# Substitutions in a minibinder against a PEP-CTERM sorting domain-containing protein

The target was a PEP-CTERM sorting domain-containing protein from Photobacterium, or possibly one domain of it.

Target sequence: MKMSSKFRTVRTGLYVSGLLLSSASQAGLVDIFAFSSFFSPNNTDVYVDTPLDNYGIGYSDVPYNFVTSFTSALDGDNYGTLQWNIKNNTGSSFTDIQIVGVLDAVIDFYGDDDYAYNAGNSADSWEINDSYDLAGNFFYYGLALNNSVTQAFFSHGLALGFNISEFSHGSILSFTYTLKDNGPGLHLTDHYYTDLYFDGTYQVPEPGSLLLFTTLLFGAGVSLRRRLKINS

Starting binder: MKIIPEEKRQRVVKFFLYQGFLRFFKKNKIRLKEKVTAKIIKEDKDFILAETSNGKYSVLAKLNKETNSVEVFVYDKDGKLVFSDEF

Modelled complex:
């Protein structure tokens, strides 16, 4: 299929003078190109939030009725934790939610000798592939991970998938990802000195448990007190 | 087969504009940090076009409504095409 003549009139005339340079510097050999969280509340729509990237581009198309937040607590070698949270402010509850966290990483910036495999993980599903192919698959075919490894030429996408049975209105889902130099995790290595293990878990909303917890303690205390009184 | 819900097409073309730009930087081993905003510049019955730029590059993304493919084109400051890819 040949493109129409309309494409010959598209302009490159949108200039932004000057470059925006990030103050972030690379201190270790692990280089993180991006972290993205893909979200599907209905097994059809796929949304993405990319709160961390090495180029300062940033992207989110998550509807604002799902309130997101992100915290990066990485050290100078890019090890530590990433925290991604999503609150359901839609007024509706959802079932069978899918969320996939993808770390796009390389060792030694160029990734020439990088190799990746699964050395254990805490997620429901996983995949290692070019982060680009992962994103395409998510938007074209949905949030399904193949539990497989495809080695990438430039940088590896390390993907961890979570199936969540219920996401009630007003509740928060919290995802904690760890980047460590030892396992378990999806493992990226240069075979020399540098290893990255990527793993993640999520927390379900806690029940409204303070009232229930107080009621249980109070009930147990009253019963014990009656027993002691009778025996004395 | 590529499936893009009709109401999501603009978001998808913007996302792949960003992905294509990131791929250009990876492939060319460029370490630049850029803040850019993708805008839909044209939509007709056949295509959706999105564009962004920084001080060195302009990026065009085109979603073909017939195939649901997204092509990305990167041009240098002189308007020369320096990278293209398809999703």
């Amino acid at each position: 299929m040949k493109m129409s003549s309309k494409f010959r009139t598209v302009r490159t005339g949108l200039y932004v003078s000057g470059l925006l340079l990030s103050s972030a510097s690379q201190a270790g050999l692990v280089d993180i190109f991006a972290f993205s969280s893909f979200f599907s509340p209905n097994n059809t729509d796929v949304y993405v939030d990319t709160p961390l990237d090495n180029y300062g581009i940033g992207y989110s198309d998550v509807p604002y009725n799902f309130v997101t937040s992100f915290t990066s607590a990485l050290d100078g070698d890019n090890y530590g934790t990433l925290q991604w949270n999503i609150k359901n402010n839609t007024g509706s509850s959802f079932t069978d939610i899918q969320i996939v966290g993808v770390l796009d990483a390389v060792i030694d910036f160029y990734g020439d000798d990088d190799y990746a495999y699964n050395a254990g993980n805490s997620a429901d599903s996983w995949e290692i592939n070019d982060s680009y192919d992962l994103a395409g698959n998510f938007f074209y075919y949905g949030l399904a991970l193949n539990n497989s490894v495809t080695q990438a030429f430039f940088s590896h996408g390390l993907a961890l998938g979570f199936n969540i049975s219920e996401f009630s209105h007003g509740s928060i889902l919290s995802f904690t990802y760890t980047l460590k130099d030892n396992g378990p995790g999806l493992h990226l290595t240069d075979h020399y000195y540098t290893d990255l293990y990527f793993d993640g878990t999520y927390q379900v909303p806690e029940p409204g448990s303070l009232l229930l917890f107080t009621t249980l303690l109070f009930g147990a205390g009253v019963s014990l007190r009656r027993r002691l009184k009778i025996n004395s | 087969m590529k499936i893009i819900p009709e109401e999501k097409r603009q978001r998808v073309v913007k996302f792949f504009l960003y992905q294509g730009f990131l791929r250009f930087f990876k492939k060319n081993k460029i370490r630049l940090k850029e803040k850019v905003t993708a805008k839909i510049i044209k939509e007709d019955k056949d295509f959706i076009l999105a564009e962004t730029s920084n001080g060195k590059y302009s990026v065009l993304a085109k979603l073909n409504k017939e195939t649901n493919s997204v092509e990305v084109f990167v041009y240098d400051k002189d308007g020369k095409l320096v990278f293209s890819d398809e999703f």

Every structure and every effect on binding described here was predicted by computer, and none was measured.

## Mutant 1: Tyr18Phe, Leu49Phe, Lys62Tyr

The binder received phenylalanine in place of both Tyr18 and Leu49, and tyrosine in place of Lys62. Tyr18, on its helix, rested against target Ile57 and Tyr59, while the other two sat on strands without lasting target contacts.

The combination was predicted to be harmful, and the starting design was kept. No reliable complex emerged, so the loss could not be traced to the missing hydroxyl or to either strand substitution.

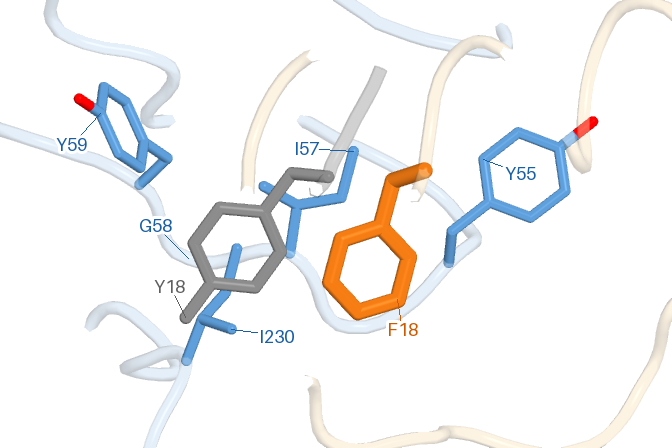
Phenylalanine (orange) in place of binder Tyr18 (gray), with target residues including Tyr55, Ile57 and Tyr59 in blue. Each close-up shows one of several predicted models, with close polar atoms joined by dashes; the discussion ignores those that don't recur across predictions.

## Mutant 2: Tyr18Gln, Lys27Gln, Leu32Ile

This mutant had glutamine in place of both Tyr18 and Lys27, and isoleucine in place of Leu32. Tyr18 covered target Ile57 and Tyr59, helical Lys27 had no regular partner, and loop residue Leu32 grazed target Tyr55.

These substitutions were predicted to be harmful and were dropped. The binder's placement became uncertain, leaving no contacts to explain why.

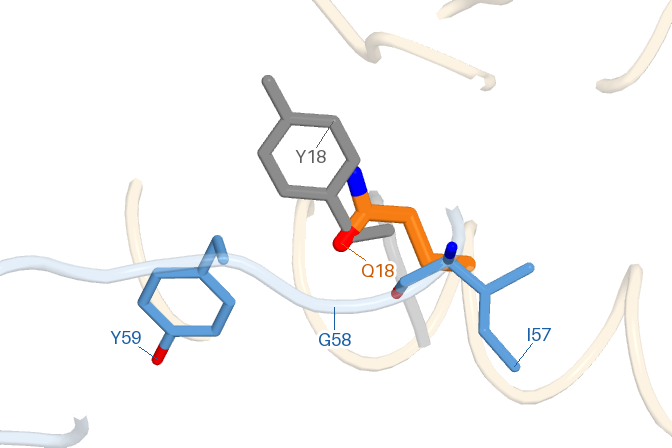
Glutamine in place of binder Tyr18, with target Ile57, Gly58 and Tyr59.

## Mutant 3: Lys33Asp, Asp44Glu, Lys56Ile

Next came aspartate in place of Lys33, glutamate in place of Asp44 and isoleucine in place of Lys56. Only Lys33, in a loop, reached the target, brushing its Asn54 and Tyr55.

The prediction marked the set as harmful, and it was discarded. The binding geometry was unresolved, though added negative charge may have suited this aspartate-rich site poorly.

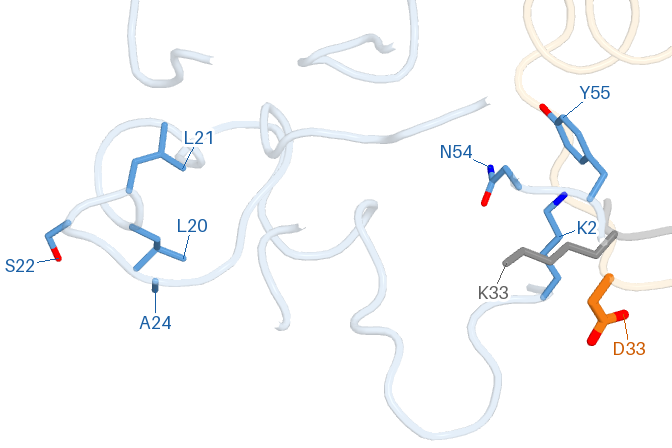
Aspartate in place of binder Lys33, with target residues including Asn54 and Tyr55.

## Mutant 4: Phe16Thr, Lys33Leu, Asn68His

The starting design was given threonine in place of Phe16, leucine in place of Lys33 and histidine in place of Asn68. Helical Phe16 lay against target Gly136, Phe139 and Tyr140. Lys33 skimmed target Asn54 and Tyr55, and strand residue Asn68 just reached target Tyr140.

Together they were predicted to be harmful, so none was retained. No dependable complex was found. Threonine branches at its beta carbon, next to the backbone, and may have unsettled the helix.

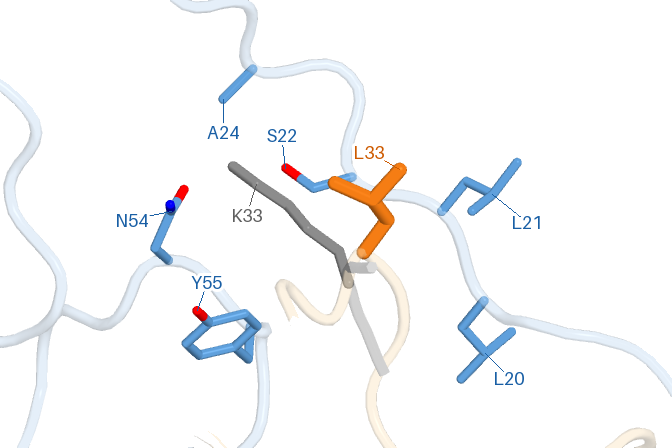
Leucine in place of binder Lys33, overlaid on the earlier complex, with target residues including Asn54 and Tyr55.

## Mutant 5: Leu22Thr, Phe25Ile, Lys26Glu

The helix took threonine in place of Leu22, isoleucine in place of Phe25 and glutamate in place of Lys26. Leu22 and Phe25 both met target Tyr55, and Leu22 also met Ile57. Lys26 lay along target Phe33, formed a salt bridge with Asp104 and hydrogen-bonded to Ser155.

The computed effect was harmful, and the starting design stayed. Although no trustworthy complex showed it, glutamate plausibly repelled target Asp104, and the two beta-branched residues may have weakened the helix.

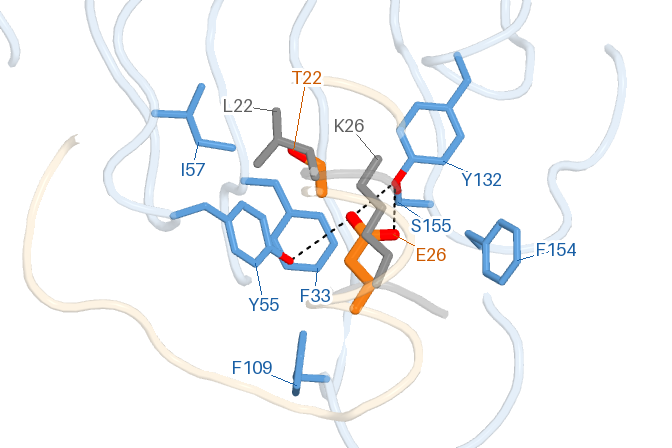
Glutamate in place of binder Lys26 and threonine in place of Leu22, with target residues including Phe33, Tyr55, Ile57 and Ser155.

## Mutant 6: Phe16Ile, Arg31Lys, Leu60Asn

This mutant carried isoleucine in place of Phe16, lysine in place of Arg31 and asparagine in place of Leu60. Phe16 contacted target Gly136, Phe139 and Tyr140, while loop residue Arg31 paired with target Asp31 and leaned on Phe109. Leu60, on a strand, had no persistent target contact.

The substitutions were predicted to be harmless but brought no gain, and were not adopted. Ile16 and Asn60 made no lasting contact, and Lys31 only brushed target Asn54 and Tyr55. The original contacts of Phe16 and Arg31 therefore seemed dispensable here.

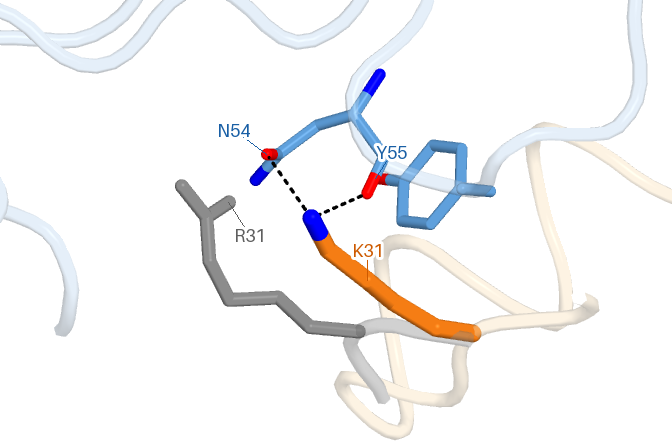
Lysine in place of binder Arg31, with the earlier binder overlaid on the new complex, beside target Asn54 and Tyr55.

## Mutant 7: Lys2Tyr, Tyr18Phe, Thr67Pro

Here the binder had tyrosine in place of Lys2, phenylalanine in place of Tyr18 and proline in place of Thr67. Lys2, near the N-terminus, touched target Tyr140, and Tyr18 touched target Ile57 and Tyr59. Loop residue Thr67 had no regular partner.

Predicted to be harmful, the mutant was set aside without a credible bound structure. Phe18 had now appeared in two unfavorable sets, which cast suspicion on it without isolating it.

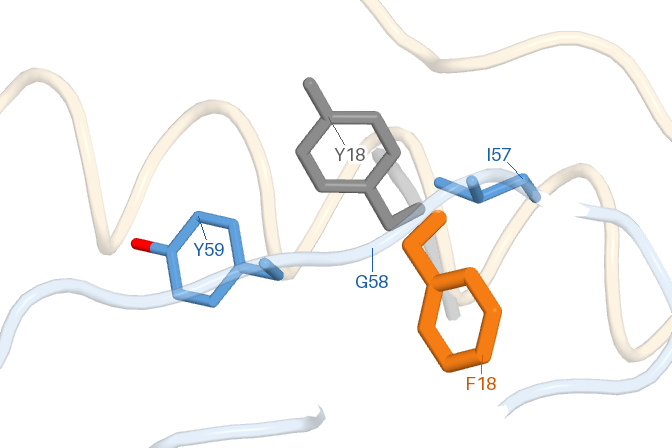
Phenylalanine in place of binder Tyr18, overlaid on the earlier complex, with target Ile57, Gly58 and Tyr59.

## Mutant 8: Arg11Phe, Arg23Ile, Lys27Asn

The helix received phenylalanine in place of Arg11, isoleucine in place of Arg23 and asparagine in place of Lys27. Arg11 formed a salt bridge with target Asp61, lay against Tyr47 and hydrogen-bonded through its own backbone to Tyr59. Arg23 rested on target Tyr132, and Lys27 had no lasting contact.

This set was predicted to be harmful and went no further. The binder could not be placed reliably, but losing the charge opposite target Asp61 was one possible cause.

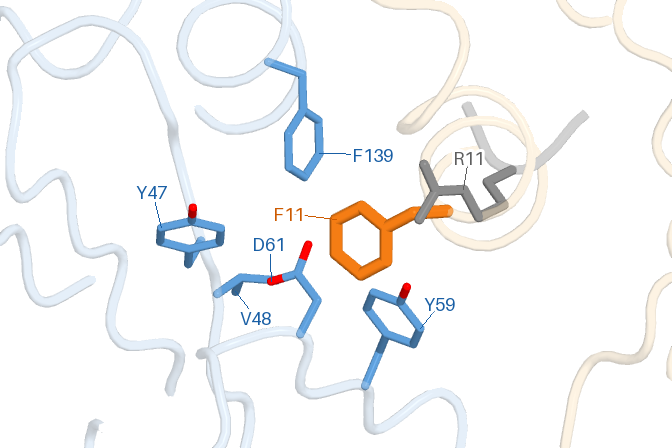
Phenylalanine in place of binder Arg11, with target Tyr47, Val48, Tyr59, Asp61 and Phe139.

## Mutant 9: Lys14Leu, Leu22Met, Leu32Asn

The substitutions were leucine in place of Lys14, methionine in place of Leu22 and asparagine in place of Leu32. On the helix, Lys14 grazed target Tyr59, and Leu22 pressed against target Tyr55 and Ile57. Leu32 lightly touched target Tyr55.

The trio was predicted to be helpful, giving a new best design so far. Met22 spanned target Tyr55 and Tyr132, Leu14 and Asn32 made only glancing contacts, and Lys26 lost its hydrogen bond to target Ser155. Methionine's longer, flexible chain may have fitted better between the aromatic rings, though it was not tested alone.

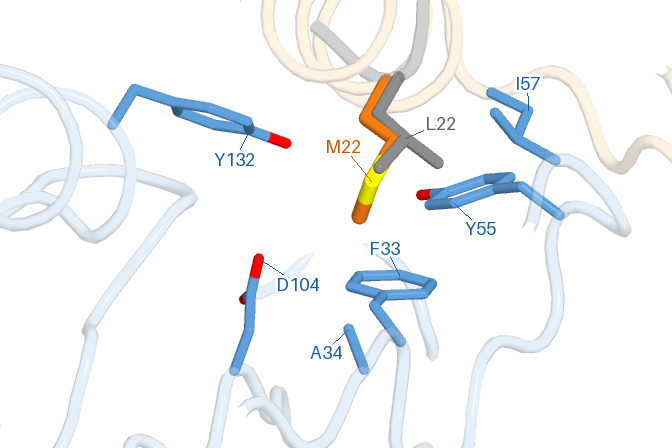
Methionine in place of binder Leu22, with target residues including Tyr55, Ile57 and Tyr132.

## Mutant 10: Arg11Gln, Phe16Trp, Lys29Arg

Mutant 9 was given glutamine in place of Arg11, tryptophan in place of Phe16 and arginine in place of Lys29. Arg11 engaged target Val46, Tyr47, Tyr59 and Asp61, and Phe16 met target Gly136 and Tyr140. Loop residue Lys29 lay across target Phe109 and Tyr110 and paired with Asp112.

The predicted effect was harmful, so mutant 9 was kept. Gln11 hydrogen-bonded to target Asp61 and the Val46 backbone, while Trp16 reached target Tyr132 and hydrogen-bonded to Tyr140. However, binder positions 8, 11 and 29 lost their salt bridges, and Phe15 slipped off target Phe38 and Val48. The new hydrogen bonds apparently did not make up for these losses.

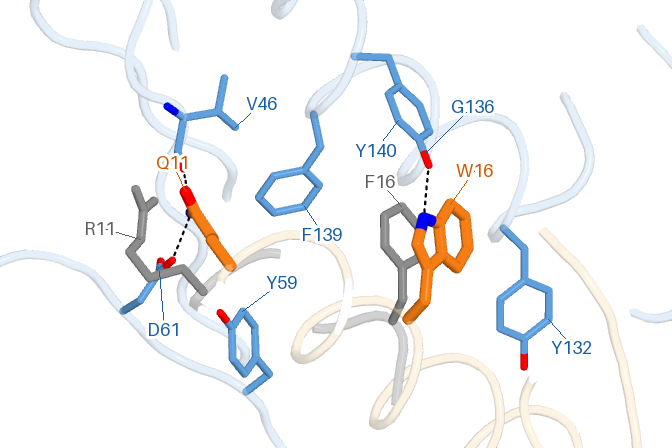
Glutamine in place of binder Arg11 and tryptophan in place of Phe16, with target residues including Val46, Asp61, Tyr132 and Tyr140.

## Mutant 11: Lys8Phe, Tyr18His, Arg23Val

The helix took phenylalanine in place of Lys8, histidine in place of Tyr18 and valine in place of Arg23. In the best design so far, Lys8 paired with target Asp45, Tyr18 covered target Ile57 and Tyr59, and Arg23 paired with target Asp130 while resting on Tyr132.

These were predicted to be very harmful and were rejected. No convincing complex remained. Removing two positive charges and adding a beta-branched residue to the helix may both have contributed.

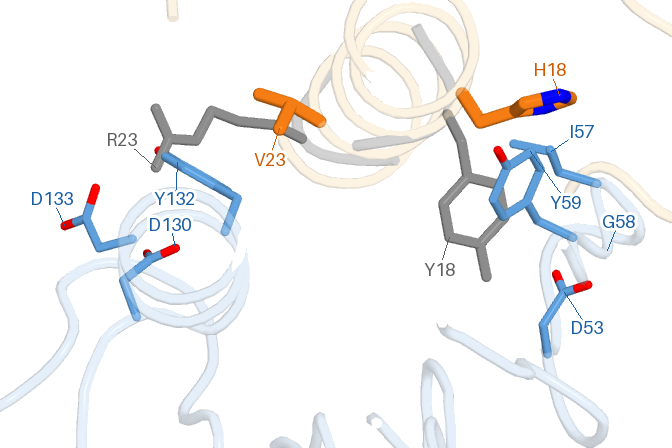
Histidine in place of binder Tyr18 and valine in place of Arg23, with target residues including Ile57, Tyr59, Asp130 and Tyr132.

## Mutant 12: Arg11His, Arg23Tyr, Phe25Leu

This mutant had histidine in place of Arg11, tyrosine in place of Arg23 and leucine in place of Phe25. The arginines formed salt bridges with target Asp61 and Asp130, respectively, and Phe25 leaned on target Tyr55.

The combination was predicted to be helpful and became the best design so far. His11 hydrogen-bonded to target Tyr59 and still touched Asp61, while binder Lys8 switched from target Asp45 to Asp61, perhaps covering for the lost charge. Leu25 kept contact with target Tyr55, although Met22 lost it. Tyr23 lay against target Tyr132 and Phe154, an aromatic pairing that may have contributed to the gain.

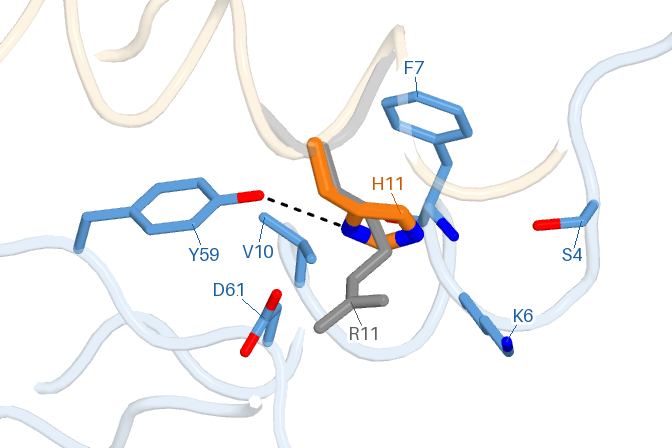
Histidine in place of binder Arg11, with the earlier binder overlaid on the new complex, beside target residues including Tyr59 and Asp61.

## Mutant 13: Arg9Gln, Leu25Val, Ile40Thr

Mutant 12 received glutamine in place of Arg9, valine in place of Leu25 and threonine in place of Ile40. Leu25 touched target Tyr55, whereas helical Arg9 and strand residue Ile40 had no consistent target partners.

The prediction was strongly harmful, leaving mutant 12 ahead. The bound arrangement was uncertain. Like isoleucine earlier, beta-branched valine may have suited position 25 poorly, but the other substitutions could also have been responsible.

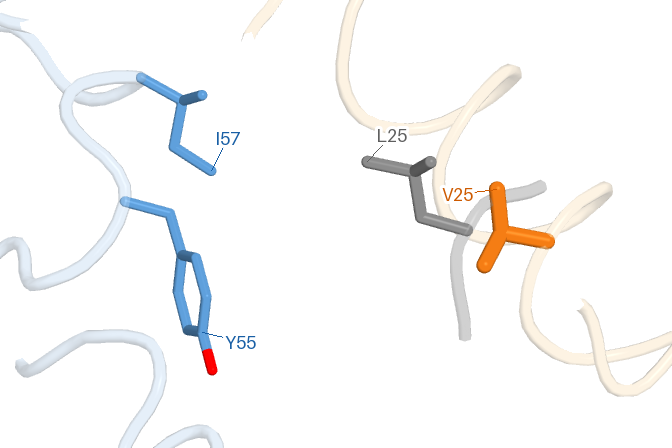
Valine in place of binder Leu25, with target Tyr55 and Ile57.

## Mutant 14: His11Arg, Tyr18Ser, Ala38Leu

The binder was given arginine in place of His11, serine in place of Tyr18 and leucine in place of Ala38. His11 contacted target Tyr59 and Asp61, Tyr18 lay on target Ile57 and Tyr59, and loop residue Ala38 made no lasting contact.

This set was predicted to be very helpful and was carried forward. Arg11 formed salt bridges with target Asp45 and Asp61, rested on Tyr47 and hydrogen-bonded to the Val46 backbone, as binder Lys8 released Asp61 and Val46. Ser18 hydrogen-bonded to the backbone of target Ile57, and Leu38 settled against target Tyr59. Shrinking residue 18 may have worked because leucine supplied replacement packing, though no substitution was isolated.

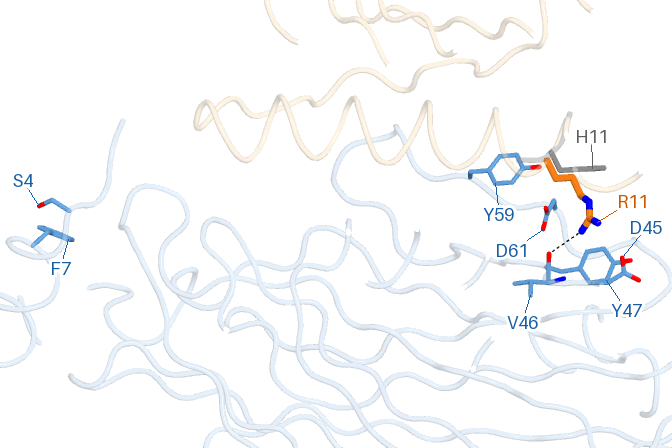
Arginine in place of binder His11, with target residues including Asp45, Val46, Tyr47 and Asp61.

## Mutant 15: Arg11Leu, Lys26Leu, Glu34Arg

Mutant 14 took leucine in place of both Arg11 and Lys26, and arginine in place of Glu34. Arg11 bridged target Asp45 and Asp61. Lys26 paired with target Asp104, lay along Phe33 and hydrogen-bonded to Ser131 and Ser155. Loop residue Glu34 skimmed target Tyr55 and Gly56.

The substitutions were predicted to be severely harmful and were discarded. No reliable complex was obtained, but leucine's inability to form salt bridges or side-chain hydrogen bonds offered a likely explanation.

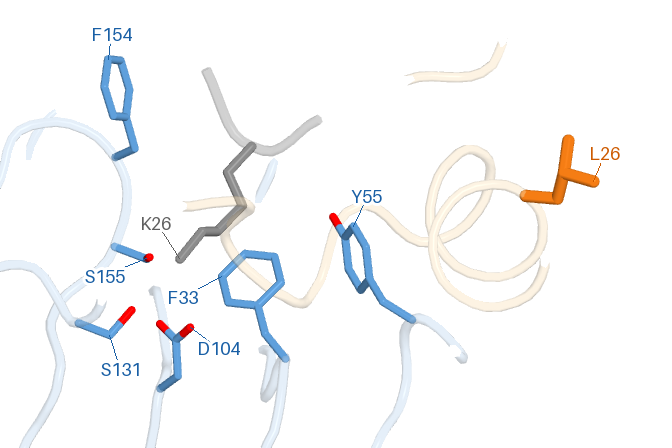
Leucine in place of binder Lys26, overlaid on the earlier complex, with target residues including Phe33, Asp104, Ser131 and Ser155.

## The final design

Mutant 14 was the best overall, with a confidently modelled interface and far better predicted binding than the start. Its new residues were Leu14, Met22 and Asn32 from mutant 9, Tyr23 and Leu25 from mutant 12, and its own Ser18 and Leu38. Position 11 had returned to arginine.

Final binder: MKIIPEEKRQRVVLFFLSQGFMYFLKKNKIRNKEKVTLKIIKEDKDFILAETSNGKYSVLAKLNKETNSVEVFVYDKDGKLVFSDEF

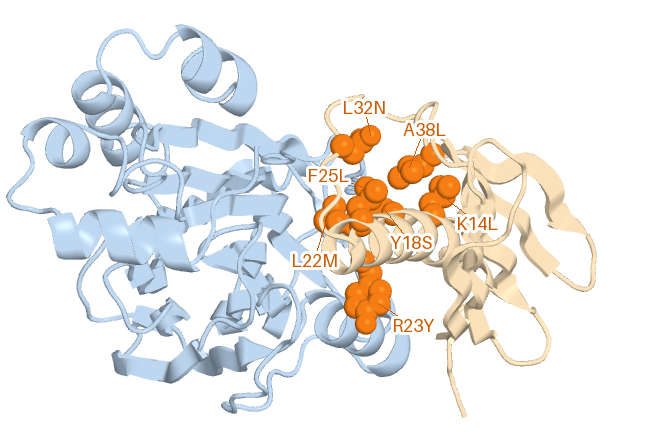
The final complex, with the target in pale blue, the binder in pale orange and side chains that differ from the start as orange spheres.

## What this target wants from a binder

The predictions favored a helix presenting hydrophobic side chains to the target's aromatic surface. Binder Phe15, which was never varied, nestled among target Phe38, Val48, Tyr59, Ala135 and Phe139. Methionine at position 22 and leucine at 25 met target Tyr55, and tyrosine at 23 met target Tyr132 and Phe154. A small hydrogen-bonding serine at 18, accompanied by leucine at 38, suited target Ile57 and Tyr59.

Around that core, they favored positive charges facing target aspartates: Arg11 opposite Asp45 and Asp61, Lys26 opposite Asp104, and Lys29 opposite Asp112. Histidine was acceptable at 11 in a design where Lys8 took over the salt bridge. The contacts of binder Phe16 and Arg31 appeared less important.

The predictions disfavored mutants with hydrophobic residues at 11, without lysine at 26, with phenylalanine, glutamine or histidine at 18, or with beta-branched residues at 22, 23 or 25. Because every mutant combined substitutions, each of these preferences remained an inference.